The target was a DeoR-like helix-turn-helix domain-containing protein.

Target sequence: MAKKRSENVPINVLINVPIKDRQKKIIAAISKDAYASAQKLAEKFGVTEKTIRRDLQLLKQQNIITRVGANKNGYWKVN

Starting minibinder sequence: SYAEAYNIVKGLIYAYLEEGDDEAIAFIDKYFDSLRDIFRNYEIGDNTRETLEDILRDLDTKRAKELLKLLQ

Modelled complex:
């Protein structure tokens, strides 16, 4: 049978896993300073910038936080 | 199928976010042909595509670069 175009539903993946302690602290930090950079957070928590970017991406993927504005001049909104 | 495509994309994202770079690289190697077909034949939602691009850019292997080109 020919593939029937019905809804062109894009693949939208949602990850739902328990939040690590560092990630909870990241949420608290951006609640106090929405403009905190990954570099500043990395220094604060004693981890690499890559680790912070991965944490932020996980929190964003789970809809816990949203990036508002441009990456350089934007801020984090806790949902 | 859509369900299989969804699970493979989810598997890559999960491997990177929860398991780490080595596991994500292994996943890409195991499912490379499937990932190429999925990226060519399915529409990837904006948030998921951004996540995939970030992951593939960070991993920076030969195969990750090939997959990244298909999303751009």
């Amino acid at each position: 049978m020919a593939k029937k175009r019905s809804e062109n539903v894009p693949i939208n993946v949602l990850i739902n896993v328990p939040i690590k302690d560092r990630q909870k602290k990241i949420i608290a930090a951006i609640s106090k300073d929405a403009y905190a950079s990954a570099q500043k957070l990395a220094e604060k928590f004693g981890v690499t910038e890559k680790t912070i970017r991965r944490d932020l991406q996980l929190l964003k993927q789970q809809n816990i936080i949203t990036r508002v504005g441009a990456n350089k001049n934007g801020y984090w909104k806790v949902n | 199928s859509y369900a299989e495509a969804y699970n493979i994309v989810k598997g890559l994202i999960y491997a990177y976010l929860e398991e780490g770079d080595d596991e994500a690289i292994a996943f890409i190697d195991k499912y490379f042909d499937s990932l190429r077909d999925i990226f060519r034949n399915y529409e990837i939602g904006d948030n998921t595509r951004e996540t995939l691009e970030d992951i593939l850019r960070d991993l920076d292997t030969k195969r990750a670069k090939e997959l990244l080109k298909l999303l751009q």

All structures and effects on binding described here came from computational prediction, not laboratory measurement.

## Step 1: Y2I

Y2I replaced binder Tyr2, which lay against target Val9 and Ile11 and hydrogen-bonded to the Pro10 backbone. Predicted binding was indistinguishable from that of the starting design, which remained the baseline. Isoleucine only grazed Val9 and Ile11, and the contacts did not explain why this was tolerated.

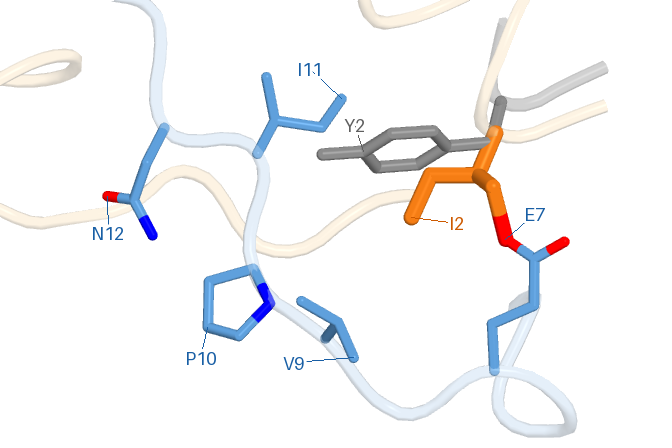
Y2I near target Val9, Pro10 and Ile11, with the old side chain gray, the new one orange and target residues blue. Here and below, any dashes link polar atoms that lie close in one sampled model; the discussion ignores those that don't recur across predictions.

## Step 2: N47S and T48D

Binder Asn47 had only brushed target Lys60 and Gln61, while Thr48 touched target Val13 and hydrogen-bonded to its backbone. The N47S/T48D variant showed improved predicted binding and became the baseline. Ser47 made little contact, but Asp48 kept the Val13 interactions, met target Asn12 and hydrogen-bonded to Gln61. Bridging the target's loop and helix may have helped, although neither edit was tested alone.

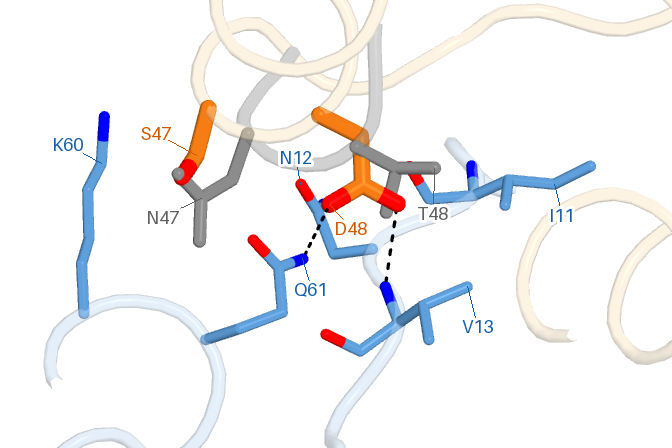
N47S and T48D with target Asn12, Val13, Lys60 and Gln61.

## Step 3: Y16D

Binder Tyr16 rested against target Arg54. The Y16D variant was predicted to bind far less avidly than the baseline and was dropped. Asp16 formed a salt bridge with Arg54, but the binder shifted, and its Tyr6 lost a hydrogen bond to the target's Leu14 backbone. The new charge pair apparently could not replace the broad aromatic face that tyrosine offered the arginine.

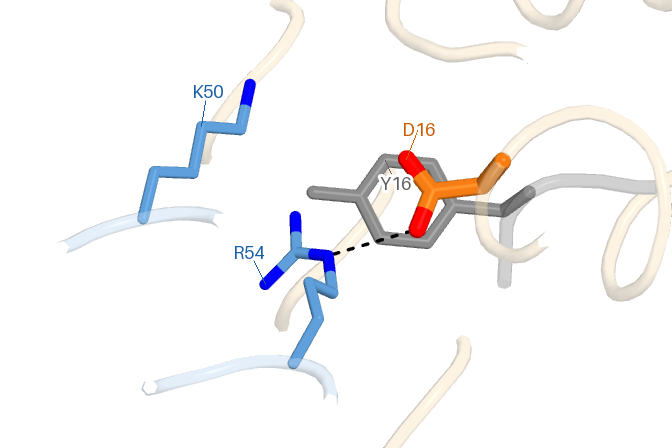
Y16D beside target Lys50 and Arg54.

## Step 4: G20D and D21E

Gly20, in a binder loop, scarcely reached target Arg54, while binder Asp21 formed salt bridges with target Lys50 and Arg54. In the prediction, G20D with D21E left the binder holding far less tightly, and both were discarded. The complex could not be placed reliably. The loop may have needed glycine's flexibility, or the salt bridges a shorter acid.

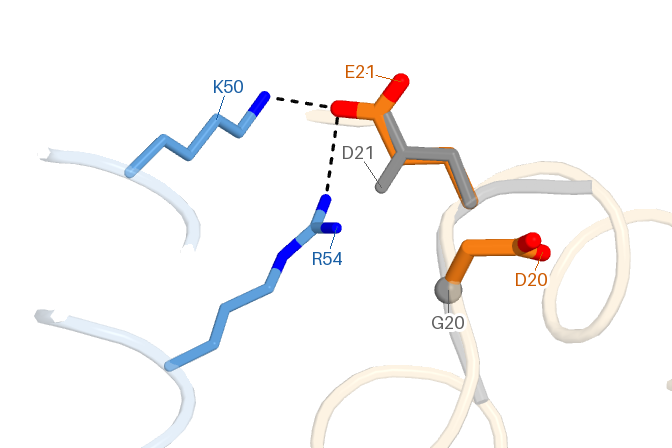
G20D and D21E near target Lys50 and Arg54, with the old binder laid onto the new pose.

## Step 5: E43D and T51L

Binder Glu43 touched target Pro10, formed a salt bridge with Arg5 and paired backbone to backbone with Ile11. In the binder's third helix, Thr51 hydrogen-bonded to target Gln57 and Gln61. E43D with T51L was predicted to bind more tightly and became the baseline.

Asp43 lost Arg5 but kept the other interactions, while Leu51 lay against Gln57 without hydrogen bonds. Nonpolar packing may have outweighed the lost polar contacts, but the credit could not be divided between the edits.

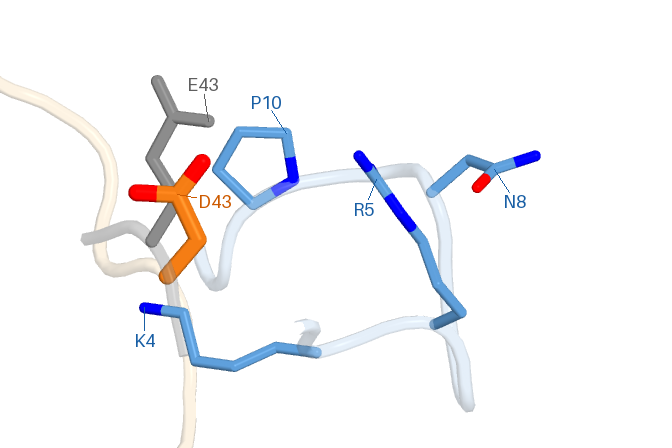
E43D with target Arg5 and Pro10.

## Step 6: D43E and D48T

Binder Asp43 contacted target Pro10 and Ile11, and Asp48 linked target Asn12, Val13 and Gln61. The D43E/D48T variant, which restored both starting residues, showed greatly reduced predicted binding and was set aside. Glu43 made the same contacts as aspartate, whereas Thr48 held only Val13. This pointed to the lost bridge as the cause, without isolating it.

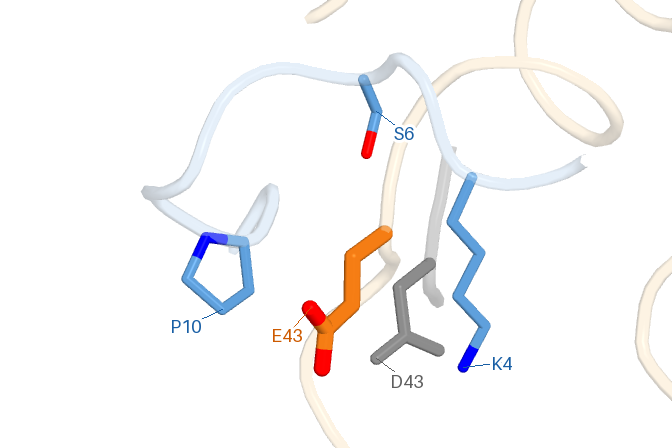
D43E near target Lys4, Ser6 and Pro10.

## Step 7: I13V

Ile13, in the binder's first helix, nestled against target Val13 and Ile15. The I13V variant was expected to bind less avidly than the baseline, so isoleucine stayed. Valine reached the same partners but, being one carbon smaller, probably filled the space less well.

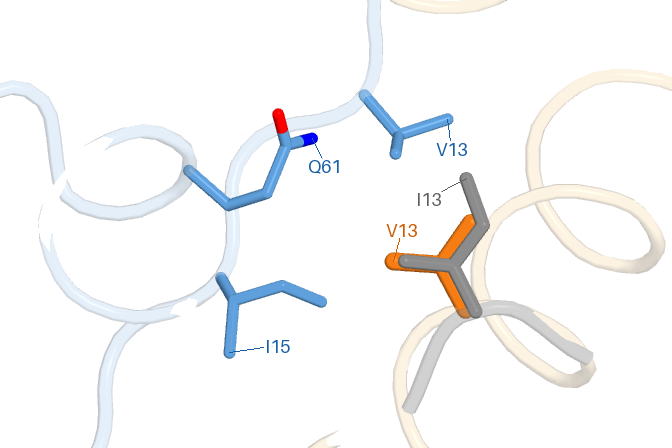
I13V with target Val13, Ile15 and Gln61.

## Step 8: L51V

Binder Leu51 leaned on target Gln57. As modelled, L51V left the binder attached less tightly, and it was not kept. Valine still touched Gln57, so its shorter reach or lower helix propensity may have been responsible.

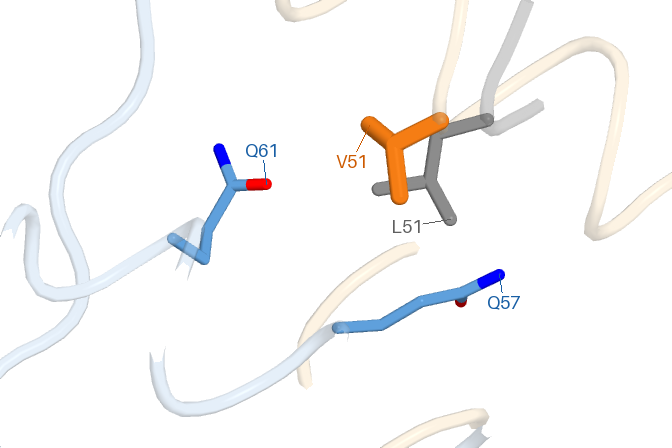
L51V beside target Gln57 and Gln61.

## Step 9: Y2V and D58E

In this baseline, binder Tyr2 touched target Ile11, and binder Asp58 formed salt bridges with target Lys50 and Arg54. Y2V with D58E gave much looser predicted binding and was rejected. No dependable arrangement of the complex emerged, so the loss could not be assigned to either the smaller side chain or the longer acid.

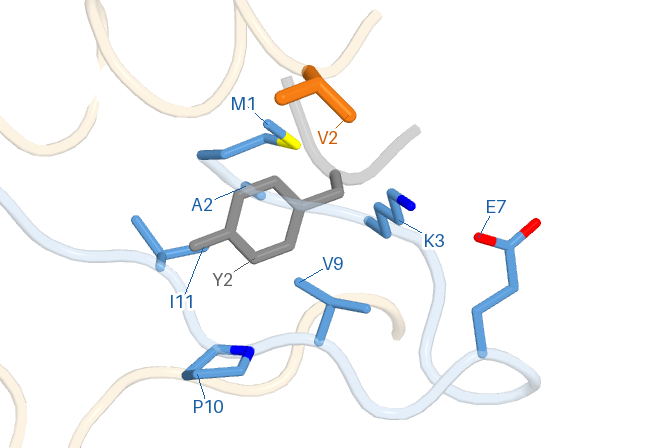
Y2V near target Val9, Pro10 and Ile11.

## Step 10: L17F

Binder Leu17 sat against Arg54, Gln57 and Leu58 on the target's helix. The L17F variant showed sharply reduced computed binding, and leucine was retained. Phenylalanine kept Arg54 and Leu58 but lost Gln57, and the hydrogen bonds from binder Tyr6 to target Leu14 and from binder Asp48 to target Gln61 disappeared. The ring was probably too bulky to let the neighboring interface settle.

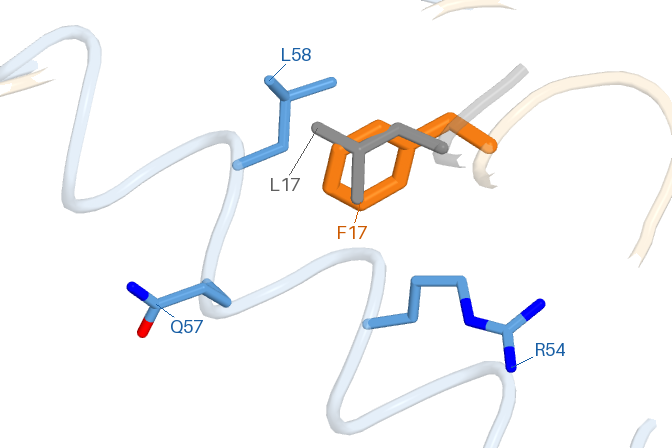
L17F against target Arg54, Gln57 and Leu58.

## Step 11: D48I

Binder Asp48 touched target Asn12 and hydrogen-bonded to Gln61 and the Val13 backbone. The D48I variant was predicted to bind far less avidly than the baseline and was dropped. Isoleucine contacted Asn12 and Val13 but could form neither hydrogen bond. This single edit suggested that the position needed polar bridging more than nonpolar bulk.

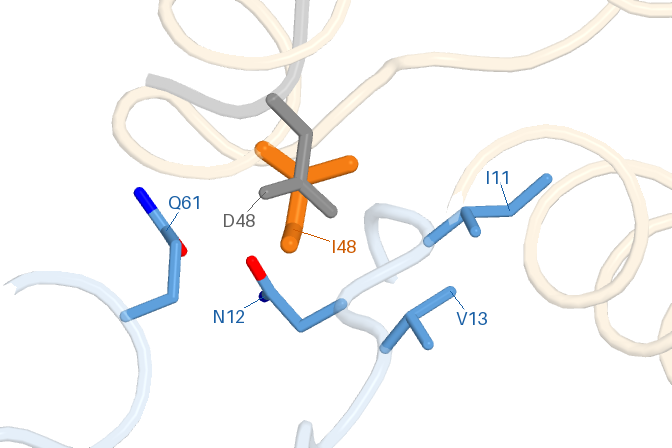
D48I with target Asn12, Val13 and Gln61.

## Step 12: Y6G

Binder Tyr6 covered target Val13 and hydrogen-bonded to the Leu14 backbone. By prediction, Y6G left the binder gripping much less tightly, and it was discarded. The modelled placement was too uncertain to show new contacts. Glycine removed the whole side chain and may also have destabilized the first helix.

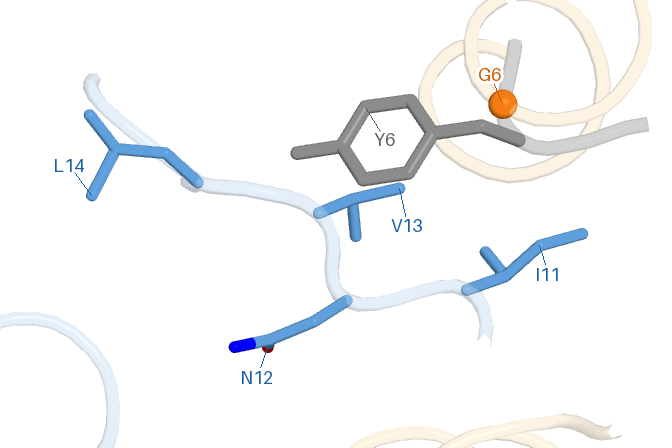
Y6G near target Val13 and Leu14.

## Step 13: Y2H

Y2H changed the ring of binder Tyr2, which rested on target Ile11. Computed binding was far looser than the baseline's, so tyrosine stayed. Histidine touched target Val9 and Ile11 and hydrogen-bonded to the Val9 backbone. Farther away, however, binder Leu17 lost target Arg54, and binder Asp48 lost its bond to target Gln61. The local contacts did not explain the result, though this position may prefer a more hydrophobic residue.

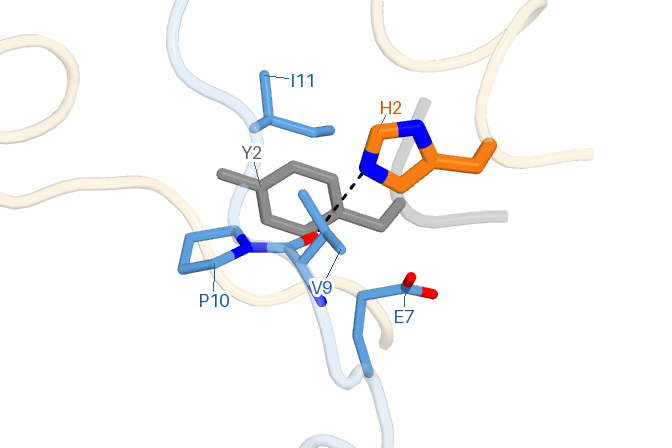
Y2H beside target Val9, Pro10 and Ile11.

## Step 14: E18V

Binder Glu18 only skimmed target Val17, Lys20 and Leu58. The E18V variant showed improved predicted binding and became the baseline. Valine settled against Val17 and Leu58, and binder Tyr16 gained hydrogen bonds to target Arg54. A compact nonpolar side chain probably suited this hydrophobic patch better than a carboxylate did.

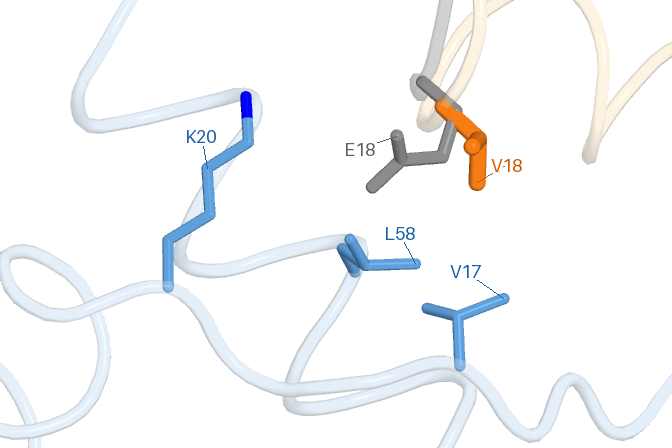
E18V with target Val17, Lys20 and Leu58.

## Step 15: Y6F and D43E

Binder Tyr6 contacted target Val13 and the Leu14 backbone, while binder Asp43 met target Pro10 and Ile11. The Y6F/D43E variant was expected to bind less avidly than the baseline and was not carried forward. Glu43 preserved the loop contacts, and Phe6 kept Val13 but lacked the hydroxyl for bonding to Leu14. That missing bond was a plausible cause, although D43E could also have contributed.

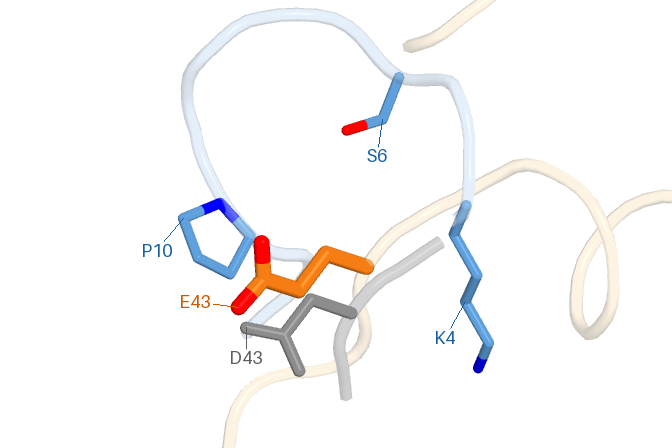
D43E with target Lys4, Ser6 and Pro10.

## Step 16: K10R and L17F

Binder Lys10 touched target Val13 and hydrogen-bonded to the Leu14 backbone, and binder Leu17 lay against target Gln57, Leu58 and Gln61. In the prediction, K10R with L17F left the binder holding far less tightly, and both were rejected. Arg10 lost the backbone bond, Phe17 traded Gln61 for target Arg54, and binder Val18 lost Leu58. Since L17F alone had been costly in an earlier baseline, it may have accounted for the loss, leaving the effect of K10R uncertain.

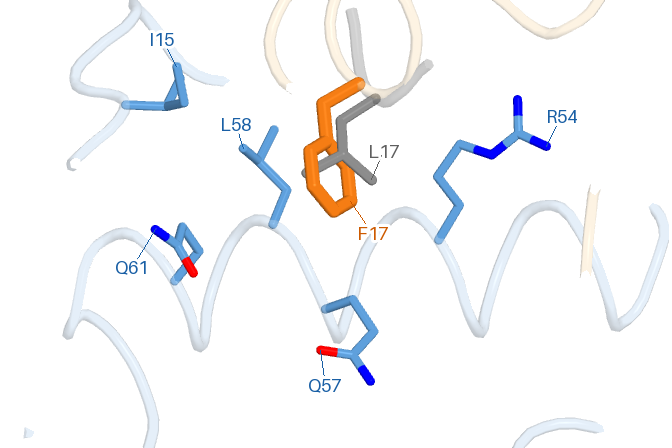
L17F among target Arg54, Gln57, Leu58 and Gln61.

## The resulting design

The best design came from step 14. It carried E18V, E43D, N47S, T48D and T51L and was predicted to bind far better than the start, with a confidently modelled interface.

Final sequence: SYAEAYNIVKGLIYAYLVEGDDEAIAFIDKYFDSLRDIFRNYDIGDSDRELLEDILRDLDTKRAKELLKLLQ

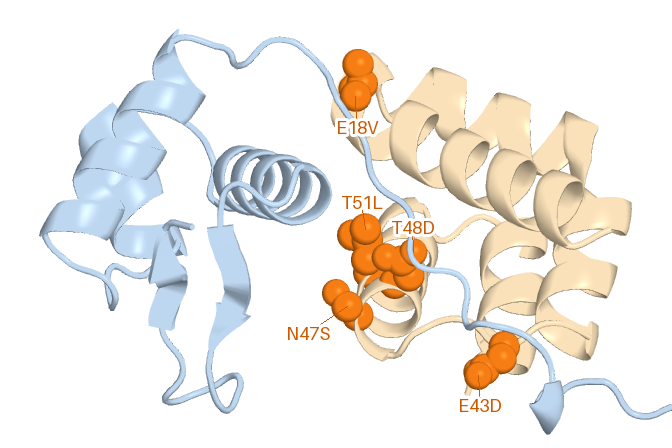
The whole final complex, with the target pale blue, the binder pale orange and side chains that differ from the start as orange spheres.

The predictions favored a binder that engaged both the target's loop, from Val9 to Val17, and its helical residues, from Lys50 to Gln61. Along the loop, binder Tyr2, Tyr6, Val9, Ile13 and Tyr14 supplied hydrophobic surface. Binder Tyr6, Lys10 and the main chain at positions 43 and 45 hydrogen-bonded to the target's backbone.

Against the helix, the preferred binder residues were leucines at 17 and 51 and tyrosine at 16, with Asp21 and Asp58 facing target Lys50 and Arg54. An aspartate at binder position 48 joined the two regions through hydrogen bonds, and a valine at 18 joined them through nonpolar packing.

The predictions disfavored smaller side chains at binder positions 6, 13 and 51, as well as histidine at 2, aspartate at 16, phenylalanine at 17 and isoleucine at 48. Lengthening the aspartates at 21, 43 or 58 also accompanied weaker predicted binding, though always alongside another edit.